Student: The target is PqqD, a pyrroloquinoline quinone biosynthesis protein from Planctomycetota: MNFKKPKKKQKGIITQDIGDEVVLRNADQKTIHVLNTTARIIWDICDGEHTVEDMEHQLRERFSIPDNVNVLDDILNTLNTLSEKGMLEEL

The starting design is a 93-residue minibinder: SNEQRGSDLGVQEVTVEQILKLAEDVLGRPPNDDELTLLAFALGNLKAMAIEMRRKGKSEKDVEEYIERMKPKVKKWVEEEMEEIERERRLNQ

This is the structural model for those sequences.
Amino acid sequence: MNFKKPKKKQKGIITQDIGDEVVLRNADQKTIHVLNTTARIIWDICDGEHTVEDMEHQLRERFSIPDNVNVLDDILNTLNTLSEKGMLEEL
Amino acid sequence: SNEQRGSDLGVQEVTVEQILKLAEDVLGRPPNDDELTLLAFALGNLKAMAIEMRRKGKSEKDVEEYIERMKPKVKKWVEEEMEEIERERRLNQ
């Protein structure tokens, strides 16, 4: 998937915070997704206004990630999973 | 990170059927909506730990024993979280 400004599906998703993690429940699906802290941060900024580069910047700052560590693949894997599971608006 | 696999270790999928099975083992009854969410969280974390155990060379028997050992702890945790949820709701009503 090529993501420009990923956006959460606006309806049918119920969220519940558990500490730094989040549980996503699709009202019409029989599956539930448990997001760890990193995936939750990505999910939280899927508002249609942030690029993948913006997400990378936020993660690097929050976790003090060195420039030589690849973060982009982790972001894209998370976004691909969220998209495959129907959690993102279609582009 | 090299610690994350190609299956995206940051997102664990659980099904409602799996949650209901855990609820029967842990609660002895179907869960309410709050309990379903708590059990989804617990099950997701059990799945993540099972993946890590297998990566470290633990057997399926080791994984099964771990999960069985954790069920009473999950029960206690769910009960404690439900008490807090219900306390907060009474204070906000």

Where do they meet?

Tutor: Binder Gly10, Gln12 and Val14 form backbone hydrogen bonds with target Asn36, Val34 and Ile32, pairing strand with strand. The binder's second helix lies across target Gln16, Ile18, Glu21 and Val23. These structures and all effects on binding are a prediction model's presumably reasonable guesses, not measurements.

Student: The first candidate combines Val14Tyr and Asp33Tyr. The binder's loop valine rests against target Ile32, and its helical aspartate forms a salt bridge with target Arg25. What happens?

Tutor: The pair is predicted to impair binding, so the start remains the baseline. No reliable pose emerges, so contacts cannot explain why.

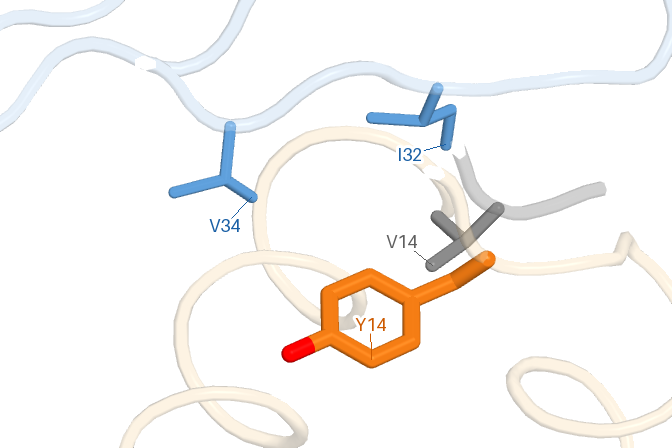
Val14Tyr near target Ile32 and Val34, with the old side chain gray, the new one orange and target residues blue. The close-ups each come from a single predicted structure, whose polar contacts are dashed; some don't hold up in repeat predictions, and the text doesn't count them.

Student: What if Asp33Tyr accompanies Gln12Tyr, at the strand position whose backbone pairs with target Val34?

Tutor: That is computed to be neutral, and the baseline stays. Binder Tyr12 keeps the backbone bond, while Tyr33 only grazes target Gln16 and Arg25. The salt bridge seems dispensable.

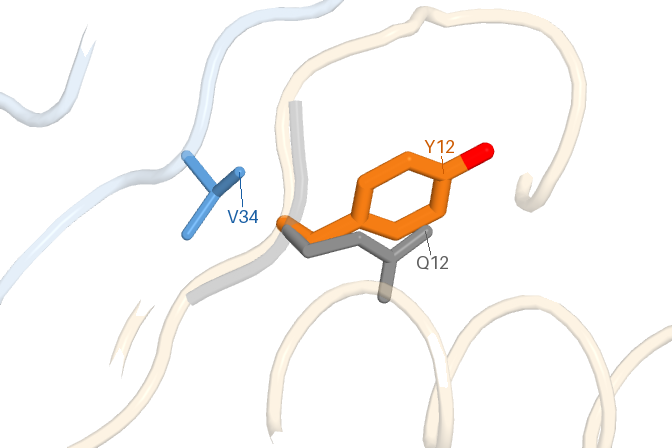
Gln12Tyr beside target Val34.

Student: And Val14Tyr with Val16Glu? Binder Val16, in the first helix, touches target Lys30 and bonds to its backbone.

Tutor: This candidate is computed to be unfavorable and cannot be placed with confidence. Tyr14 is a suspect, though it is not isolated here.

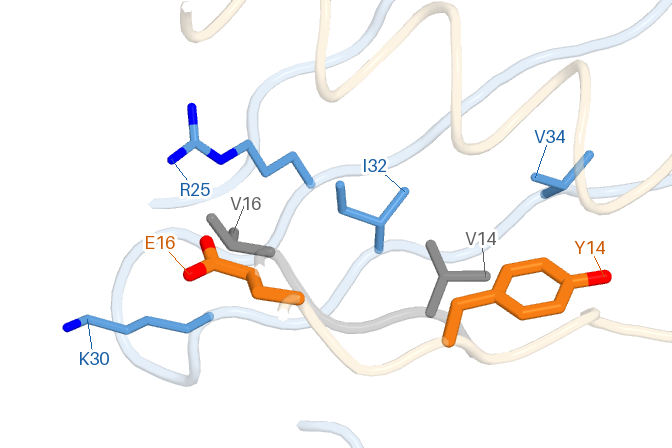
Val14Tyr and Val16Glu with target Arg25, Lys30, Ile32 and Val34.

Student: How about Asp8Leu with Thr37Ile? The binder's loop aspartate brushes target Asn77, Thr78 and Thr81, and its second-helix threonine sits on target Gln16 and Val23.

Tutor: Together they are predicted to improve binding, and both enter the baseline. Binder Ile37 keeps the threonine's partners, Leu8 makes a backbone hydrogen bond to target Thr38, and binder Leu9 settles against target Thr38, Leu59 and Ile75. That nonpolar burial may outweigh losing the bridge to target Arg25 and binder Val11's contact with target Thr81.

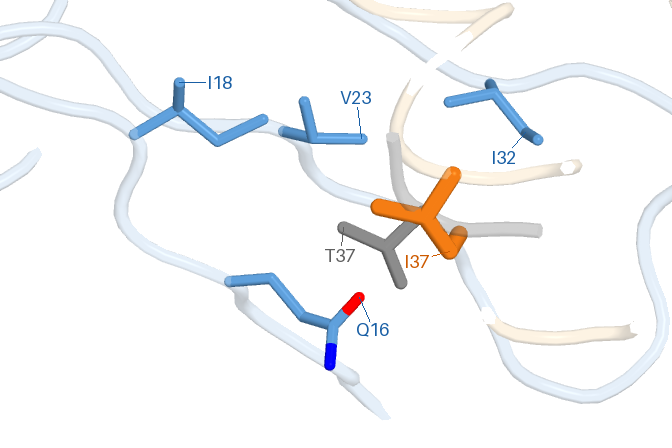
Thr37Ile among target Gln16, Ile18, Val23 and Ile32.

Student: Next come Gly6Pro and Phe41Asn. The binder's loop glycine has no steady partner, while its second-helix phenylalanine covers target Ile18, Glu21, Val23 and Val34.

Tutor: These are computed to be strongly favorable, and both are carried forward. Binder Asn41 still touches target Ile18 and hydrogen-bonds to target Glu21, while binder Pro6 finds no stable contact. A small amide may suit this partly charged surface, and proline may stiffen the loop, but the credit cannot be divided.

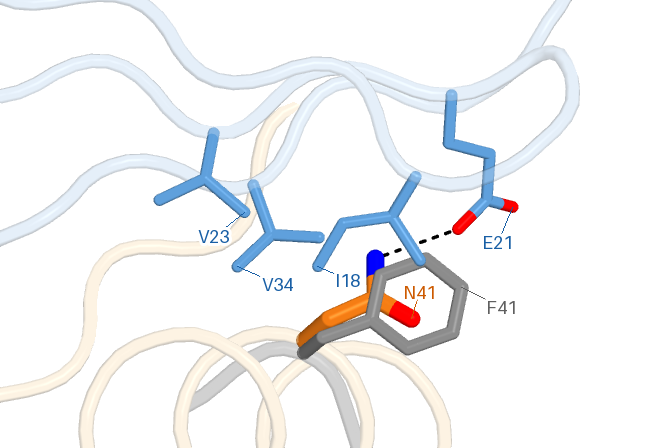
Phe41Asn facing target Ile18, Glu21, Val23 and Val34.

Student: What does Val14Tyr do alone, replacing the valine against target Ile32?

Tutor: It is predicted to impair binding severely, leaving no trustworthy pose. Probably the large ring cannot fit where a compact side chain lets the backbones pair.

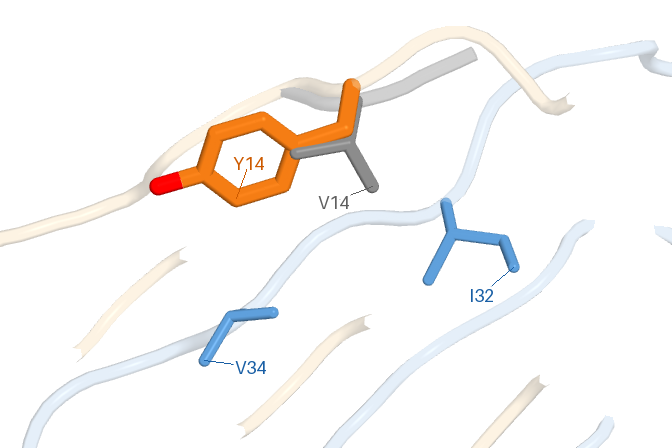
Val14Tyr beside target Ile32 and Val34.

Student: And the reversal Ile37Thr? That isoleucine now touches target Gln16, Ile18 and Val23.

Tutor: Predicted binding is essentially unchanged, so the baseline keeps isoleucine. Threonine reaches the same residues, and binder Leu8 picks up target Ile65. Either beta-branched side chain seems adequate.

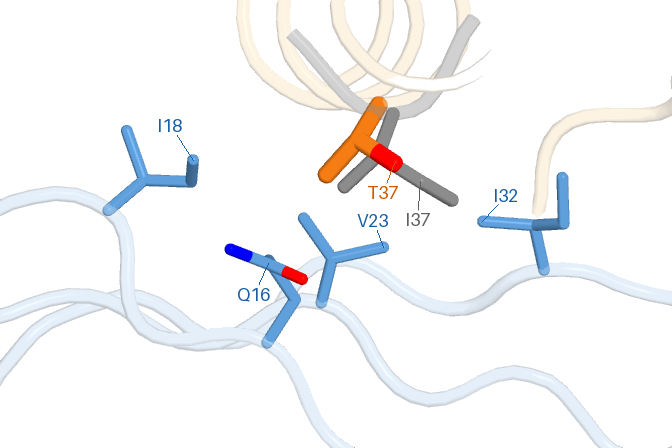
Ile37Thr among target Gln16, Ile18, Val23 and Ile32.

Student: What about the other reversal, Leu8Asp? The leucine's backbone currently bonds to target Asn36 and Asp74.

Tutor: It is computed to be favorable and becomes the baseline. Binder Asp8 only skims target Asp74 and Asn77, but its loop rearranges. Binder Arg5 trades bonds to target Asn70 and Asp74 for packing against target Ile65 and Val69. Binder Pro6 meets target Val71, and binder Leu9 leaves target Thr38. The benefit plausibly comes from this reseating, so a residue's value may depend on its neighbors.

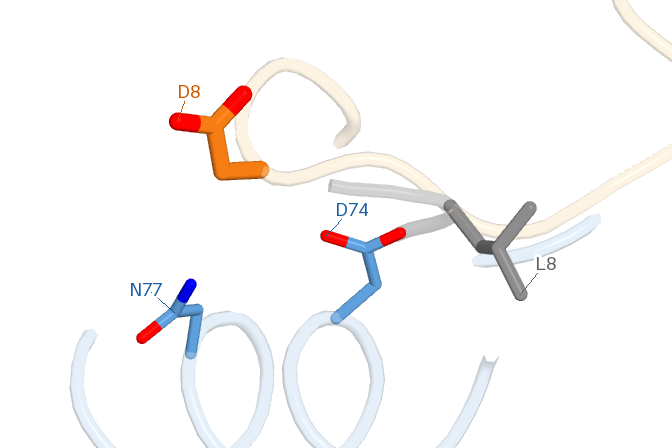
Leu8Asp near target Asp74 and Asn77, with the old binder laid onto the new pose.

Student: Consider Glu13Ile with Ile19Leu. The binder's strand glutamate lies against target His33 and forms a salt bridge with target Lys85, while its first-helix isoleucine just reaches target Ile32.

Tutor: The combination is predicted to impair binding greatly, and no dependable pose results. Losing the charge pair is a plausible cause, although the leucine may contribute.

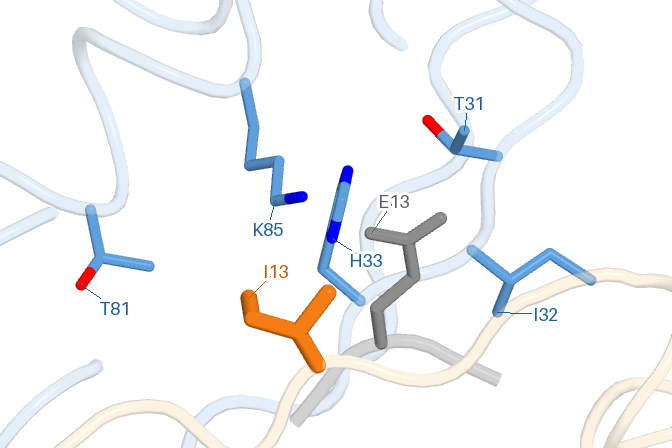
Glu13Ile with target Thr31, Ile32, His33, Thr81 and Lys85.

Student: Suppose the same glutamate changes through Glu13Trp, alongside Leu38Tyr, whose second-helix leucine grazes target Ile18?

Tutor: That is computed to be highly unfavorable. Binder Trp13 lies against target His33 and Lys85, and binder Tyr38 against target Ile18, but the salt bridge disappears and binder Val11 loses target His33. Aromatic packing apparently does not compensate.

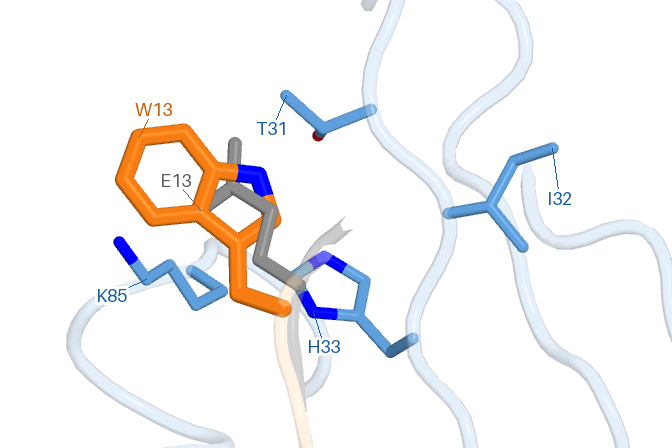
Glu13Trp near target Thr31, Ile32, His33 and Lys85.

Student: How do Gln4Phe and Asn41Arg fare? The binder's loop glutamine touches target Phe63, and its asparagine engages target Ile18 and Glu21.

Tutor: They are predicted to impair binding sharply. Binder Arg41 gains a salt bridge with target Glu21 and a bond to target Ile18's backbone. However, binder Phe4 takes over target Ile65 and Val71, while binder Arg5 and Pro6 lose their packing there. The loop shift or arginine's bulk could outweigh the new bonds.

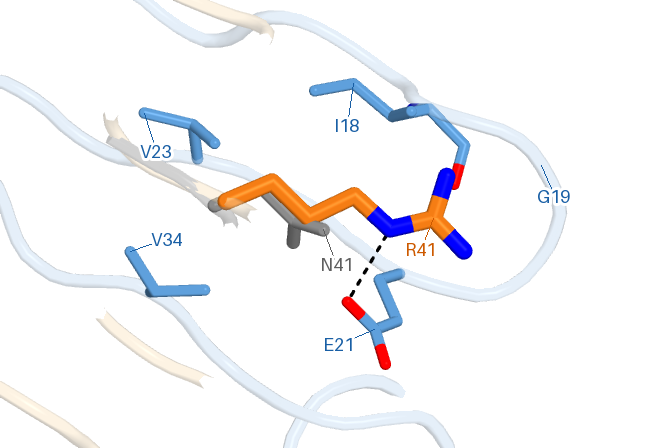
Asn41Arg with target Ile18, Gly19, Glu21, Val23 and Val34.

Student: And Asp8Thr, where the aspartate only skims target Asp74 and Asn77?

Tutor: This mutation is computed to be unfavorable. Threonine still brushes target Asp74, but binder Arg5, Pro6 and Val11 lose target Ile65, Val71 and His33, respectively. Aspartate may support the loop's placement better than threonine or leucine does.

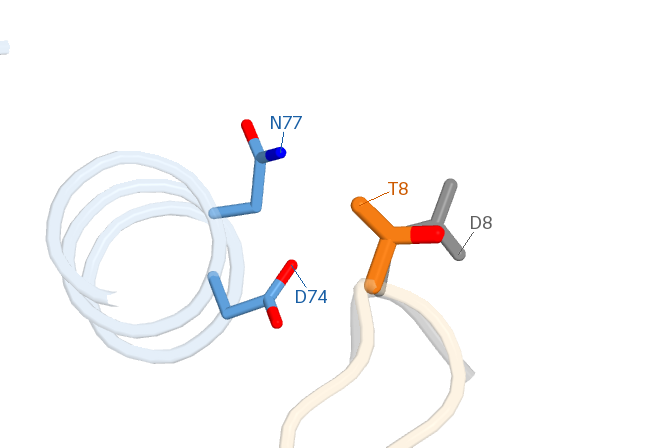
Asp8Thr beside target Asp74 and Asn77.

Student: What of Gln4Tyr with Asn45His? The glutamine rests on target Phe63, and the binder's second-helix asparagine hydrogen-bonds to target Glu21.

Tutor: The computed effect is about neutral, so neither is kept. Binder His45 retains that bond. Binder Tyr4 contacts target Thr38, Phe63 and Ile65 and bonds to target Asp74, while binder Arg5 and Pro6 give up target Ile65, Val69 and Val71. Gains and losses in the loop may cancel.

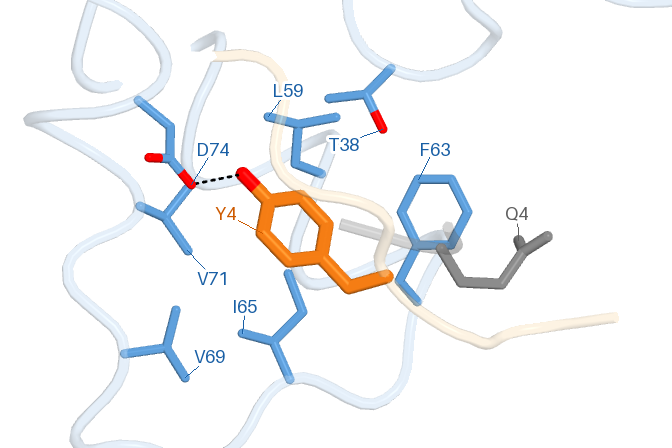
Gln4Tyr among target Thr38, Leu59, Phe63, Ile65, Val69, Val71 and Asp74.

Student: Then Gln4His with Ile37Phe, changing that same glutamine and the isoleucine on target Gln16, Ile18 and Val23?

Tutor: These are predicted to impair binding substantially. Binder His4 hardly reaches target Ile65 and Val69, binder Phe37 loses target Ile18, and binder Arg5 loses target Ile65. A ring may fit poorly at position 37, though either mutation could be responsible.

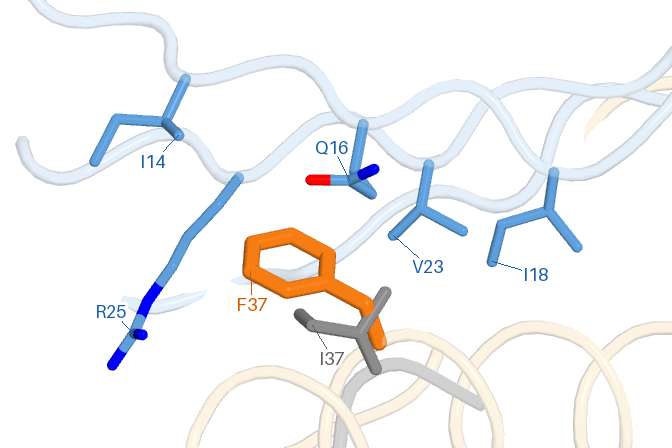
Ile37Phe with target Ile14, Gln16, Ile18, Val23 and Arg25.

Student: What if Ile37Ser comes with Val11Trp? The binder's strand valine nestles against target His33, Leu35 and Thr81.

Tutor: The pairing is computed to be very unfavorable. Binder Trp11 adds target Thr78 and Leu82 and a hydrogen bond to target His33, but binder Ser37 retains only target Gln16, and binder Arg5 loses its packing. Serine may be too small, or tryptophan too bulky despite its extra contacts.

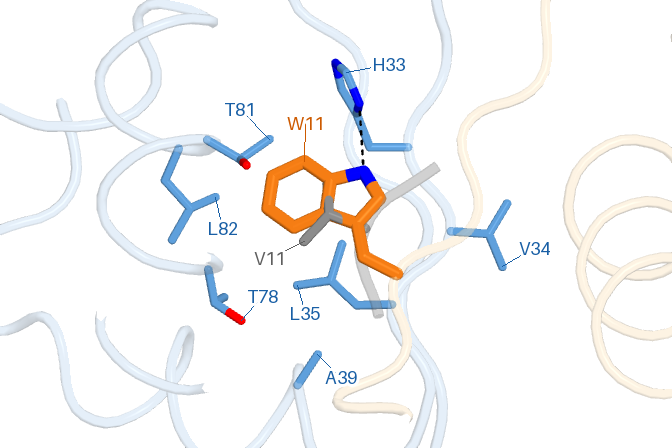
Val11Trp among target His33, Val34, Leu35, Ala39, Thr78, Thr81 and Leu82.

Student: And Ser7Lys with Asn41Ile? The binder's loop serine lightly touches target Thr38, Asp74 and Thr78, and its asparagine meets target Ile18 and Glu21.

Tutor: This candidate is predicted to impair binding heavily. Binder Ile41 contacts target Ile18, Val23 and Val34 but cannot hydrogen-bond to target Glu21. Binder Lys7 merely grazes target Glu84, and binder Arg5 and Pro6 lose packing. Both the missing bond and the displaced loop may matter.

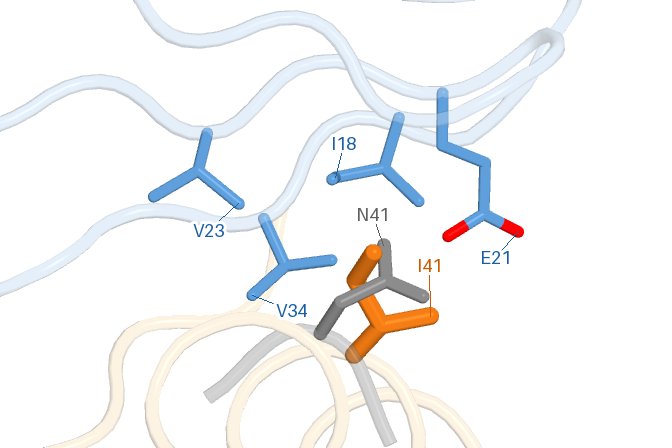
Asn41Ile facing target Ile18, Glu21, Val23 and Val34.

Student: Which design comes out best overall?

Tutor: The baseline carrying Gly6Pro, Thr37Ile and Phe41Asn, with Asp8 restored, is predicted to bind far better than the start: SNEQRPSDLGVQEVTVEQILKLAEDVLGRPPNDDELILLANALGNLKAMAIEMRRKGKSEKDVEEYIERMKPKVKKWVEEEMEEIERERRLNQ

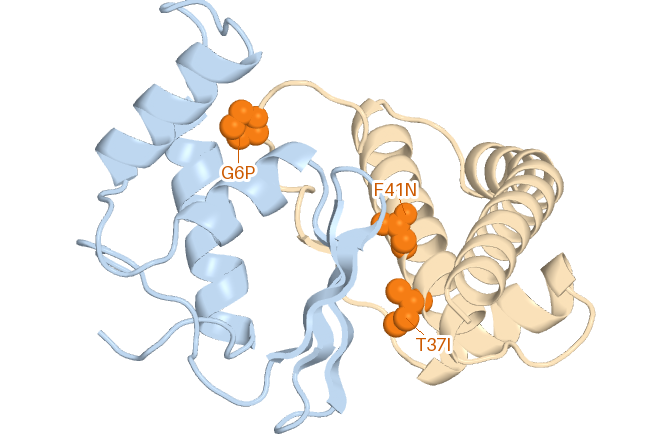
The final complex, with the target pale blue, the binder pale orange and side chains that differ from the start as orange spheres.

Student: So what does this target want from a binder?

Tutor: The predictions favor backbone pairing through binder Gly10, Gln12 and Val14, with compact valines at 11 and 14 and a glutamate at 13 facing target Lys85. On the binder's second helix, they favor isoleucine or threonine at 37, a small hydrogen-bonding asparagine at 41, and asparagine or histidine at 45, the last two positions addressing target Glu21. In the binder's loop, they favor Asp8, with Arg5 and Pro6 seated on the nonpolar patch around target Ile65, Val69 and Val71.

The clearest thing to avoid is tyrosine at binder position 14, followed by threonine or leucine at 8 in this loop. Paired mutations also argue, less directly, against hydrophobic residues at 13, tryptophan at 11, phenylalanine or serine at 37, and bulky or nonpolar residues at 41.